The surface this nanobody covers runs across several helices, a patch of strands and the neighbouring loops of a bacterial Immunity protein 63 domain-containing protein.

Target sequence, possibly one domain of the protein: MKTLREIQSEIEKLASVIGASRNDLPTYGRTRDFAYPHIEVDTTHYHYVVVERGQEISRQTTRDFEELLFWVFADATHNLAFAFELAHRVEDQDCRRIAFPKQIELLNLINPKMAARRGEEIAEILRNAPYNDEPVKALNRRRLNRAT

Starting nanobody: DVQLVESGGGLVQPGGSLRLSCAASGFVLLNYASGWFRQAPGKEREFIGAIKPGGDTTYYAVSEKGRFTISRDNSKNTLYLQMNSLRPEDTAVYYCAANRGGSPYIANEDAYKYWGQGTLVTVSS

This is the structural model for those sequences.
Amino acid sequence: MKTLREIQSEIEKLASVIGASRNDLPTYGRTRDFAYPHIEVDTTHYHYVVVERGQEISRQTTRDFEELLFWVFADATHNLAFAFELAHRVEDQDCRRIAFPKQIELLNLINPKMAARRGEEIAEILRNAPYNDEPVKALNRRRLNRAT
Amino acid sequence: DVQLVESGGGLVQPGGSLRLSCAASGFVLLNYASGWFRQAPGKEREFIGAIKPGGDTTYYAVSEKGRFTISRDNSKNTLYLQMNSLRPEDTAVYYCAANRGGSPYIANEDAYKYWGQGTLVTVSS
Repeated sequence: MKTLREIQSEIEKLASVIGASRNDLPTYGRTRDFAYPHIEVDTTHYHYVVVERGQEISRQTTRDFEELLFWVFADATHNLAFAFELAHRVEDQDCRRIAFPKQIELLNLINPKMAARRGEEIAEILRNAPYNDEPVKALNRRRLNRAT
Repeated sequence: DVQLVESGGGLVQPGGSLRLSCAASGFVLLNYASGWFRQAPGKEREFIGAIKPGGDTTYYAVSEKGRFTISRDNSKNTLYLQMNSLRPEDTAVYYCAANRGGSPYIANEDAYKYWGQGTLVTVSS
């Protein structure tokens, strides 16, 4: 198993490629609470842990360092992608039309295998909940009608 | 004019169930992190659970795991909290909250810009 210091060094290197800040990344060996993720490592496994009010609400465990990195950067790129969408919003459309491709772009800069894996997850999301512009269009029609 | 309006609160007996609704207007819930908090009398507000923007990941406080379910109906722009096996300790004002874009602090109330006025749930025999 890699040490926490080695894990931190690798994550910070990759984070700089996509412009992820400390607030987009987990802490190492300790929690910030508030459902903020942190990394634990033991002799056999890596753990990606979420704590809220001093209580563990989630723990993902793997022997594979690349899987740990996927969990870290799937979260980080999700945050970055939805912030990007907010800053570049296109009227009358589902925000995921911008956010999902942006997330894939960011993951591709780090590791194309991560991008491919997230792409499969997104395809499943869209099978169950296809893009739908109607809620946004309906909101804008209401706003337009009040303004005119 | 962003607004969140909770409804569905009331008096229920221990062991009972309630479903709370949070209707959003002025923005599309799918585009926001959204979730539920509660505040019992004399206590700090506490996190119940939330959904990330894009709708694919939910988080729950450990104390509520298995009893409470958060869901969203995008066609009605409404967030739901299904509460089962209610206990007197669940008596509180329940709030829905929403935050623009991505946020790494999904259980931190300070991360949520928009709040409803709350709906009271009383669990008593």

Every structure and effect on binding here is computed, not measured. Residues are numbered sequentially along each chain, without an antibody numbering scheme. Each step changes the parent sequence, meaning the best binder so far.

## Step 1

What does P104N/Y105G do in CDR3?

The modelled interface improves, and this becomes the parent sequence. Binder Pro104 only rests against target Tyr36, whereas Asn104 also reaches Pro37 and hydrogen-bonds to the Asp24 backbone. Removing the binder's Tyr105 ring costs hydrogen bonds to target Asn23 and Arg32, but binder Ile106 gains a backbone bond to target Phe34. Glycine may let the loop settle closer, though neither change is tested alone.

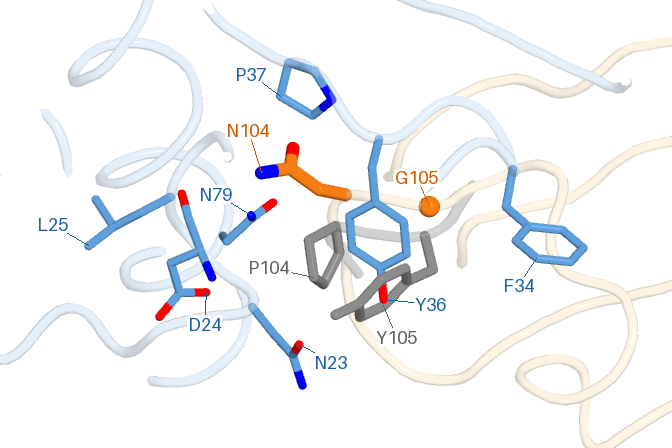
P104N/Y105G, with old side chains in gray, new ones in orange, and target residues including Asp24, Phe34 and Tyr36 in blue. The close-ups each come from a single predicted structure, whose polar contacts are dashed; some don't hold up in repeat predictions, and the text doesn't count them.

## Step 2

How does G101P/G105I, also in CDR3, compare?

It ranks worse. Binder position 101 makes no lasting contact either way, while Ile105 leans on target Tyr36. CDR3 gains polar contacts with target Asn23, Asn79 and Arg53, but framework Glu46 and Phe47 lose their hold on target Arg53 and Glu52, suggesting that the binder shifts.

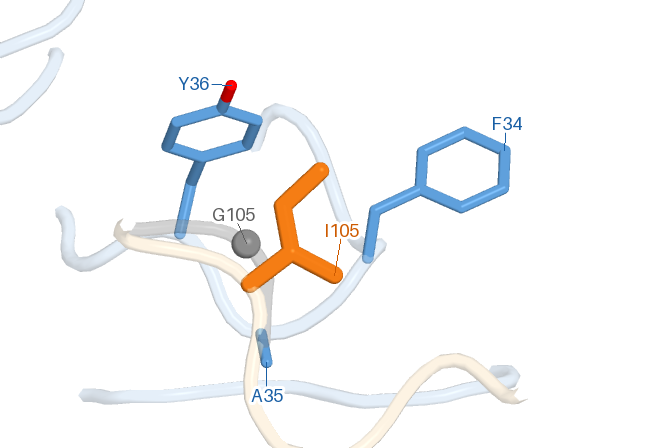
G105I beside target Phe34, Ala35 and Tyr36.

## Step 3

What follows from N31S/G55D/I106L/A107G, spread over all three CDRs?

The result is a far better predicted binder, and all four changes are carried forward. In CDR1, Ser31 keeps the contact with target Cys95 and adds a hydrogen bond to Arg89. In CDR2, where Gly55 had no steady partner, Asp55 pairs its negative charge with target Arg118 and lies against Ile125.

In CDR3, position 106 gives up its backbone bond to target Phe34, while Gly107 keeps its own but sheds alanine's packing. Binder Tyr32 replaces Arg100 against target Leu86. The new polar links plausibly drive the gain, but the credit cannot be divided.

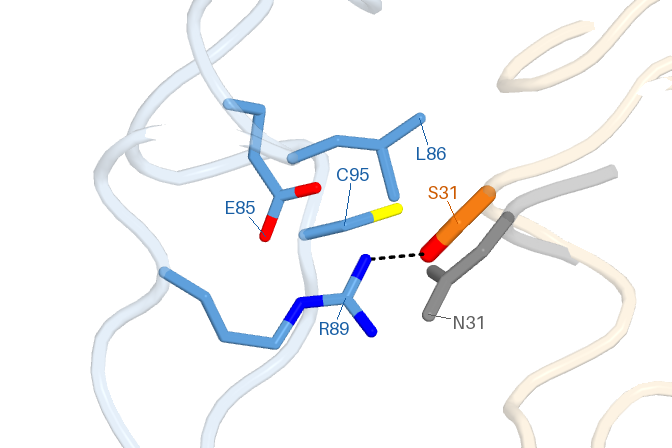
N31S among target Glu85, Leu86, Arg89 and Cys95.

## Step 4

How does G101P/G105I fare on this new parent sequence?

The pair is predicted to be damaging. Where the binder's glycines only graze the target, Pro101 now meets target Phe82 and Ala83, and Ile105 meets Phe34 and Tyr36. Added packing does not explain the decline; the loop may need a backbone shape that glycine adopts more easily.

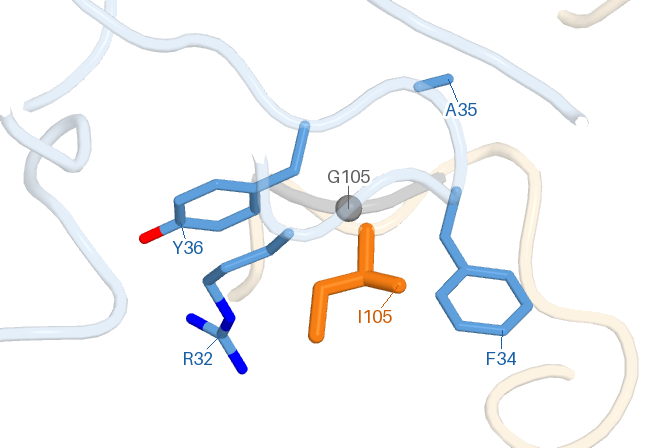
G105I with target Arg32, Phe34, Ala35 and Tyr36.

## Step 5

What happens with two tryptophans, L30W/N104W?

The modelled interface deteriorates sharply. In the parent sequence, Asn104 hydrogen-bonds to target Asn79 and the Asp24 backbone. Trp104 touches target Asn23, Asp24 and Tyr36 but makes neither bond, a likely cost. In CDR1, Trp30 stays on target Arg96 and trades Cys95 for Asp94.

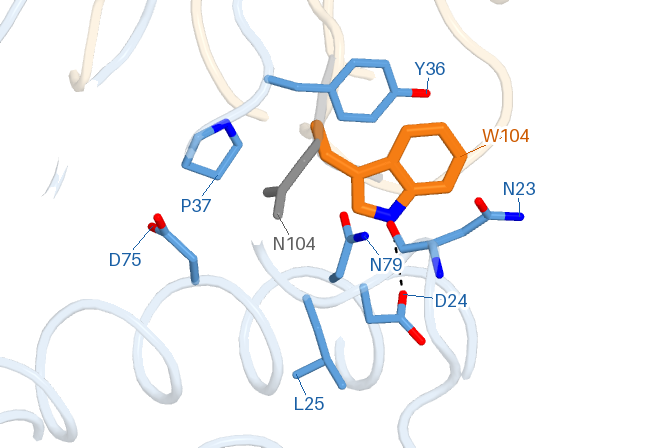
N104W near target Asn23, Asp24, Tyr36 and Asn79.

## Step 6

Where does F27Q/S31K/Y59W/N104Y rank?

It ranks far worse. Binder Tyr104 packs broadly and hydrogen-bonds to target Tyr48, but lacks asparagine's bonds. Binder Lys31 exchanges the bond to target Arg89 for a salt bridge with Glu85. On the binder, Gln27 takes over from Val28 against target Val136, and Trp59 keeps tyrosine's contacts with target Val50 and Ile57. The new interactions apparently fail to replace the old.

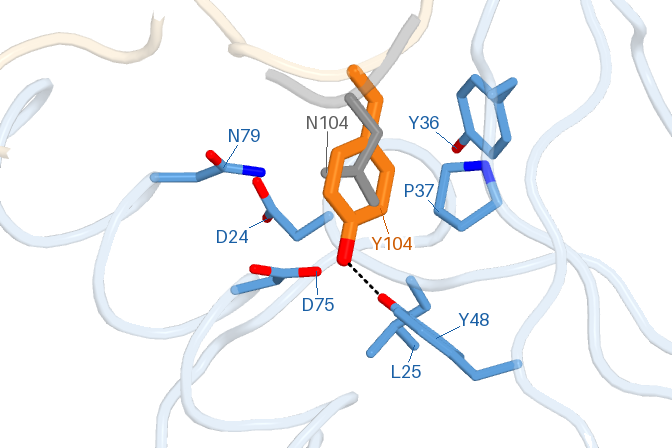
N104Y among target Asp24, Tyr36, Tyr48 and Asp75.

## Step 7

What is the effect of V28R/P53M/S103Y/N104V?

These changes are expected to reduce affinity greatly. Binder Val104 has no polar side chain and hardly reaches the target, although its neighbour Tyr103 meets target Asn23 and Tyr36. Binder Arg28 bonds to the backbone of target Gln93 but brings positive charge close to Arg89. Binder Met53 retains proline's contacts, so the lost bonds at 104 and charge repulsion are the likelier causes.

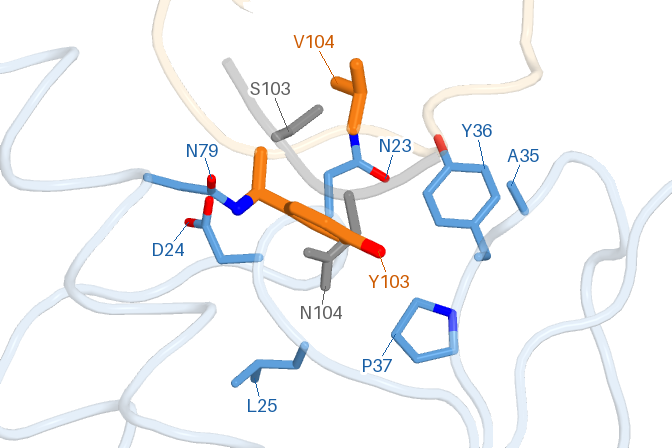
S103Y/N104V beside target Asn23, Asp24, Tyr36 and Asn79.

## Step 8

What does D56G/G101P do?

It is predicted to be tolerated, ranking about level, and the parent sequence stays. Binder Asp56 bridged to target Arg118 in the starting design, but Asp55 now fills that role, so no steady contact is lost. Binder Pro101 settles against target Phe82 without evident benefit. This points to Ile105 as the probable liability in steps 2 and 4.

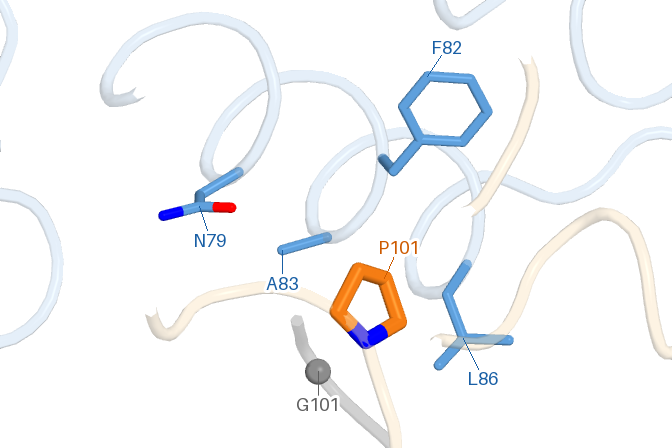
G101P with target Asn79, Phe82, Ala83 and Leu86.

## Step 9

How does S34M/G105I compare with the parent sequence?

It is a poorer predicted binder. Position 34 in CDR1 has no stable target contact before or after, while Ile105 presses on target Phe34 and Tyr36. Losing glycine again seems costly, though an effect of methionine within the nanobody cannot be excluded.

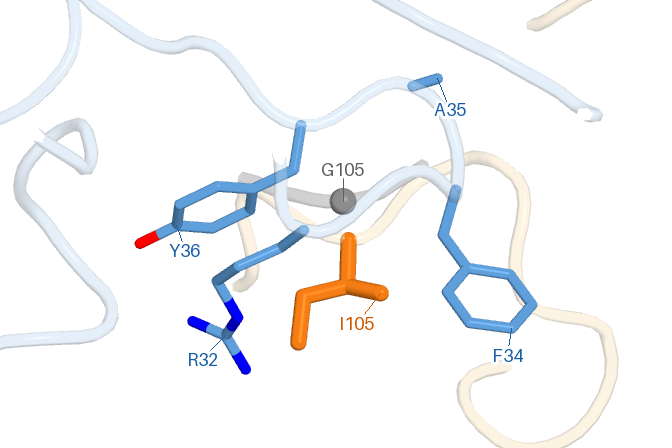
G105I next to target Phe34, Ala35 and Tyr36.

## Step 10

What comes of L30N/D55S/N104R/D110K?

The variant ranks far worse. It cannot be placed reliably on the target, so its contacts are unknown. The changes remove the binder side chains that pack against target Cys95 and Arg96, pair with Arg118, and bond to Asp24 and Asn79. They also make the binder much more positive, and any of this could contribute.

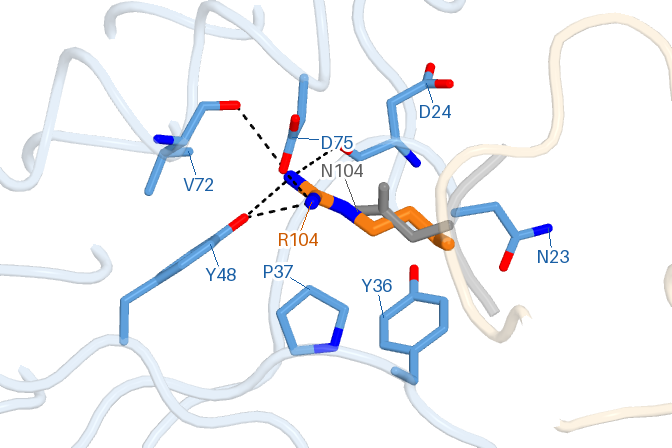
N104R with target Asp24, Tyr36, Tyr48 and Asp75.

## Step 11

What about A33L/G105I?

The modelled interface deteriorates. Binder position 33 remains without a steady partner, and Ile105 again lies on target Tyr36. CDR1 picks up contacts with target Leu139 and Arg143, but binder Tyr32 leaves target Leu86 and binder Tyr59 leaves target Ile57, hinting at a less favorable seating.

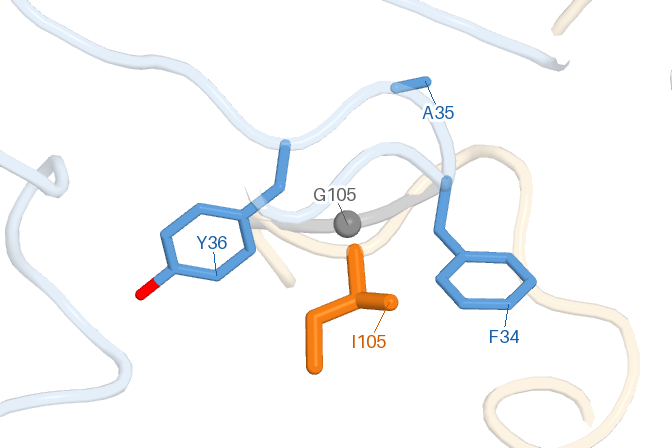
G105I alongside target Phe34, Ala35 and Tyr36.

## Step 12

How does L29V/G101P/G105N/N108S turn out?

It is predicted to be very damaging. The local contacts offer little explanation: on the binder, Val29 has no regular partner, Pro101 meets target Phe82, Asn105 meets target Tyr36, and Ser108 stays on target Phe34. Farther away, the binder loses Glu46's salt bridge to target Arg53 and Tyr59's contact with target Ile57, perhaps because altered loops tilt it.

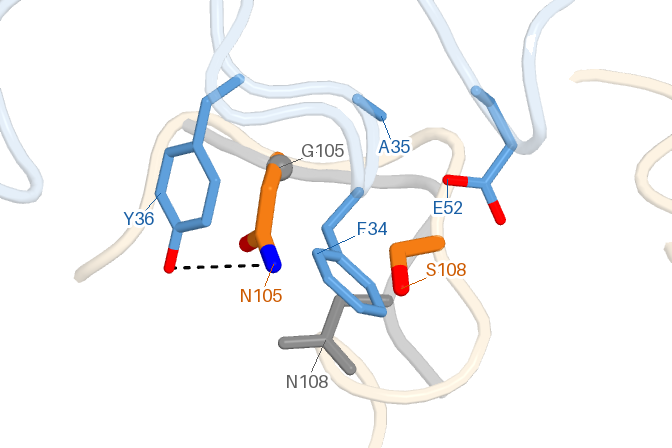
G105N/N108S near target Phe34, Tyr36 and Glu52.

## Step 13

What does N104L/G107E do in CDR3?

A large drop in affinity is expected. Binder Leu104 is close to asparagine in size and packs in the same site, but its side chain cannot hydrogen-bond. Binder Glu107 touches target Ala35 and loses the backbone bond to Phe34. Binder Ser31 also releases target Arg89, and new salt bridges to target Arg53 evidently do not compensate.

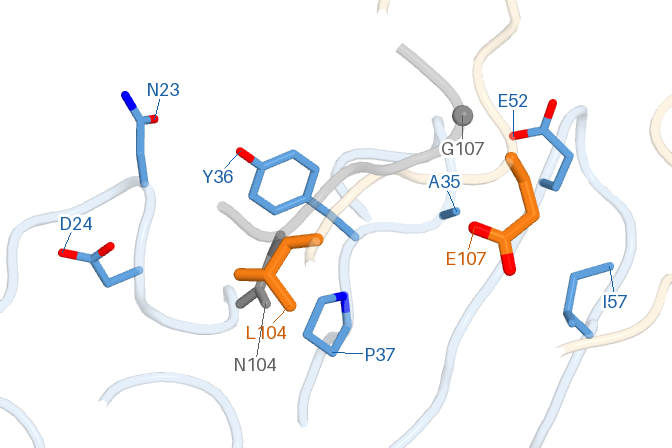
N104L/G107E among target Asp24, Ala35, Tyr36 and Glu52.

## Step 14

Where does L30E/Y32R/N104Q/L106I stand?

It ranks about the same and is not carried forward. Binder Gln104 retains an amide and the bond to the target's Asp24 backbone, and bonds to target Asn79 through its own backbone. Binder Glu30 gains a salt bridge with target Arg96 but sits near the like-charged Asp94. Binder Arg32 still contacts target Leu86, and binder Ile106 remains peripheral. Keeping the amide may be why this replacement at 104 is tolerated.

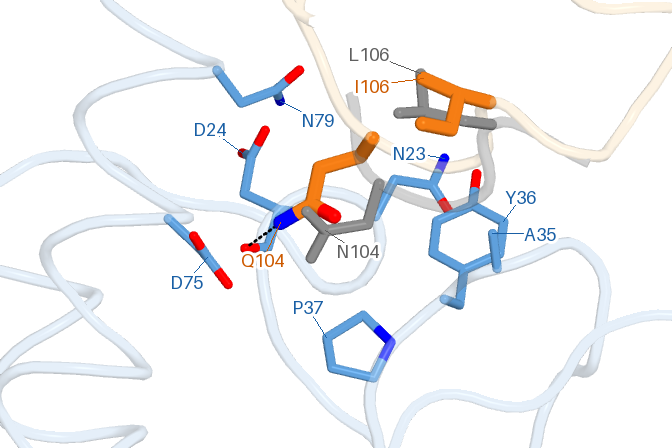
N104Q/L106I beside target Asp24, Ala35, Tyr36 and Asn79.

## Step 15

What is the result of P53G/N104F?

This is a poorer predicted binder. In CDR2, Gly53 keeps the backbone bond to target His78 but loses proline's packing against His78 and Phe82, and binder Asp55 slips off target Ile125. Binder Phe104 spreads over target Asp24, Leu25, Tyr36, Pro37 and Asp75 without hydrogen bonds. Either change could account for the decline.

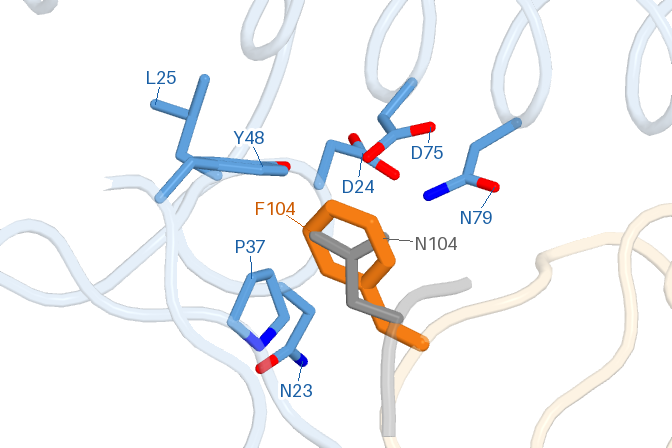
N104F with target Asp24, Leu25, Pro37 and Asp75.

## Step 16

How does S31K/P53V/G54R/G105A fare?

It ranks far worse, and no trustworthy binding arrangement emerges. In the parent sequence, Gly54 lies at the edge of target Phe82, Arg96, Phe100 and Ile125, where arginine might meet crowding and like charge. That is conjecture, since the binder also gives up Ser31, Pro53 and Gly105.

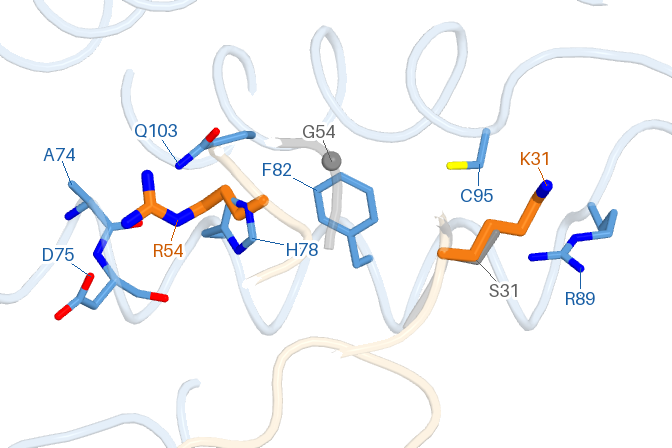
S31K/G54R, laid onto the parent sequence's pose, with target His78, Phe82, Arg89 and Cys95.

## The design and its target

The best design comes from step 3. It carries N31S/G55D/P104N/Y105G/I106L/A107G, ranks far better than the start, and has a confidently predicted interface.

Its sequence: DVQLVESGGGLVQPGGSLRLSCAASGFVLLSYASGWFRQAPGKEREFIGAIKPGDDTTYYAVSEKGRFTISRDNSKNTLYLQMNSLRPEDTAVYYCAANRGGSNGLGNEDAYKYWGQGTLVTVSS

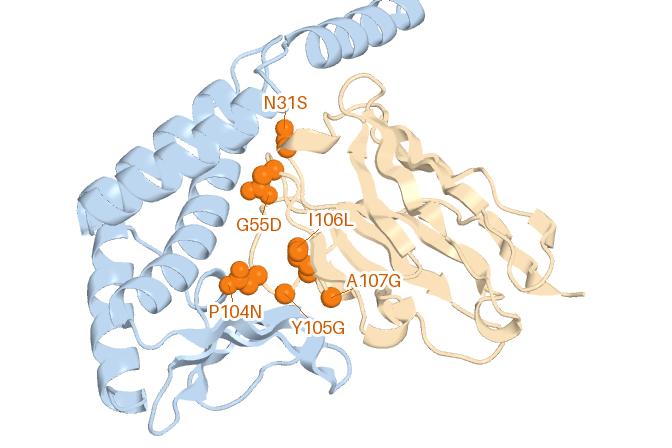
The whole complex, with the target in pale blue, the binder in pale orange, and side chains that differ from the start as orange spheres.

In CDR3, the predictions favor an amide at position 104, asparagine or perhaps glutamine, that bonds to the target's Asp24 backbone and Asn79 while resting on Tyr36. They favor glycine at binder position 105, and a small residue at 107 whose backbone can pair with target Phe34.

In the other loops, the favored binder has Ser31 bonding to target Arg89, Leu30 against target Cys95 and Arg96, and Pro53 against target His78 and Phe82. Its charges complement the surface: binder Lys52, Asp55 and Glu46 pair with target Asp75, Arg118 and Arg53, respectively. Binder Phe47, Tyr59 and Val62 cover the target's strands.

Because the changes always come in groups, these preferences are inferences. The predictions disfavor aromatic, aliphatic or arginine side chains at binder position 104, each tested alternative to glycine at 105, and extra packing bought at the price of well-placed hydrogen bonds.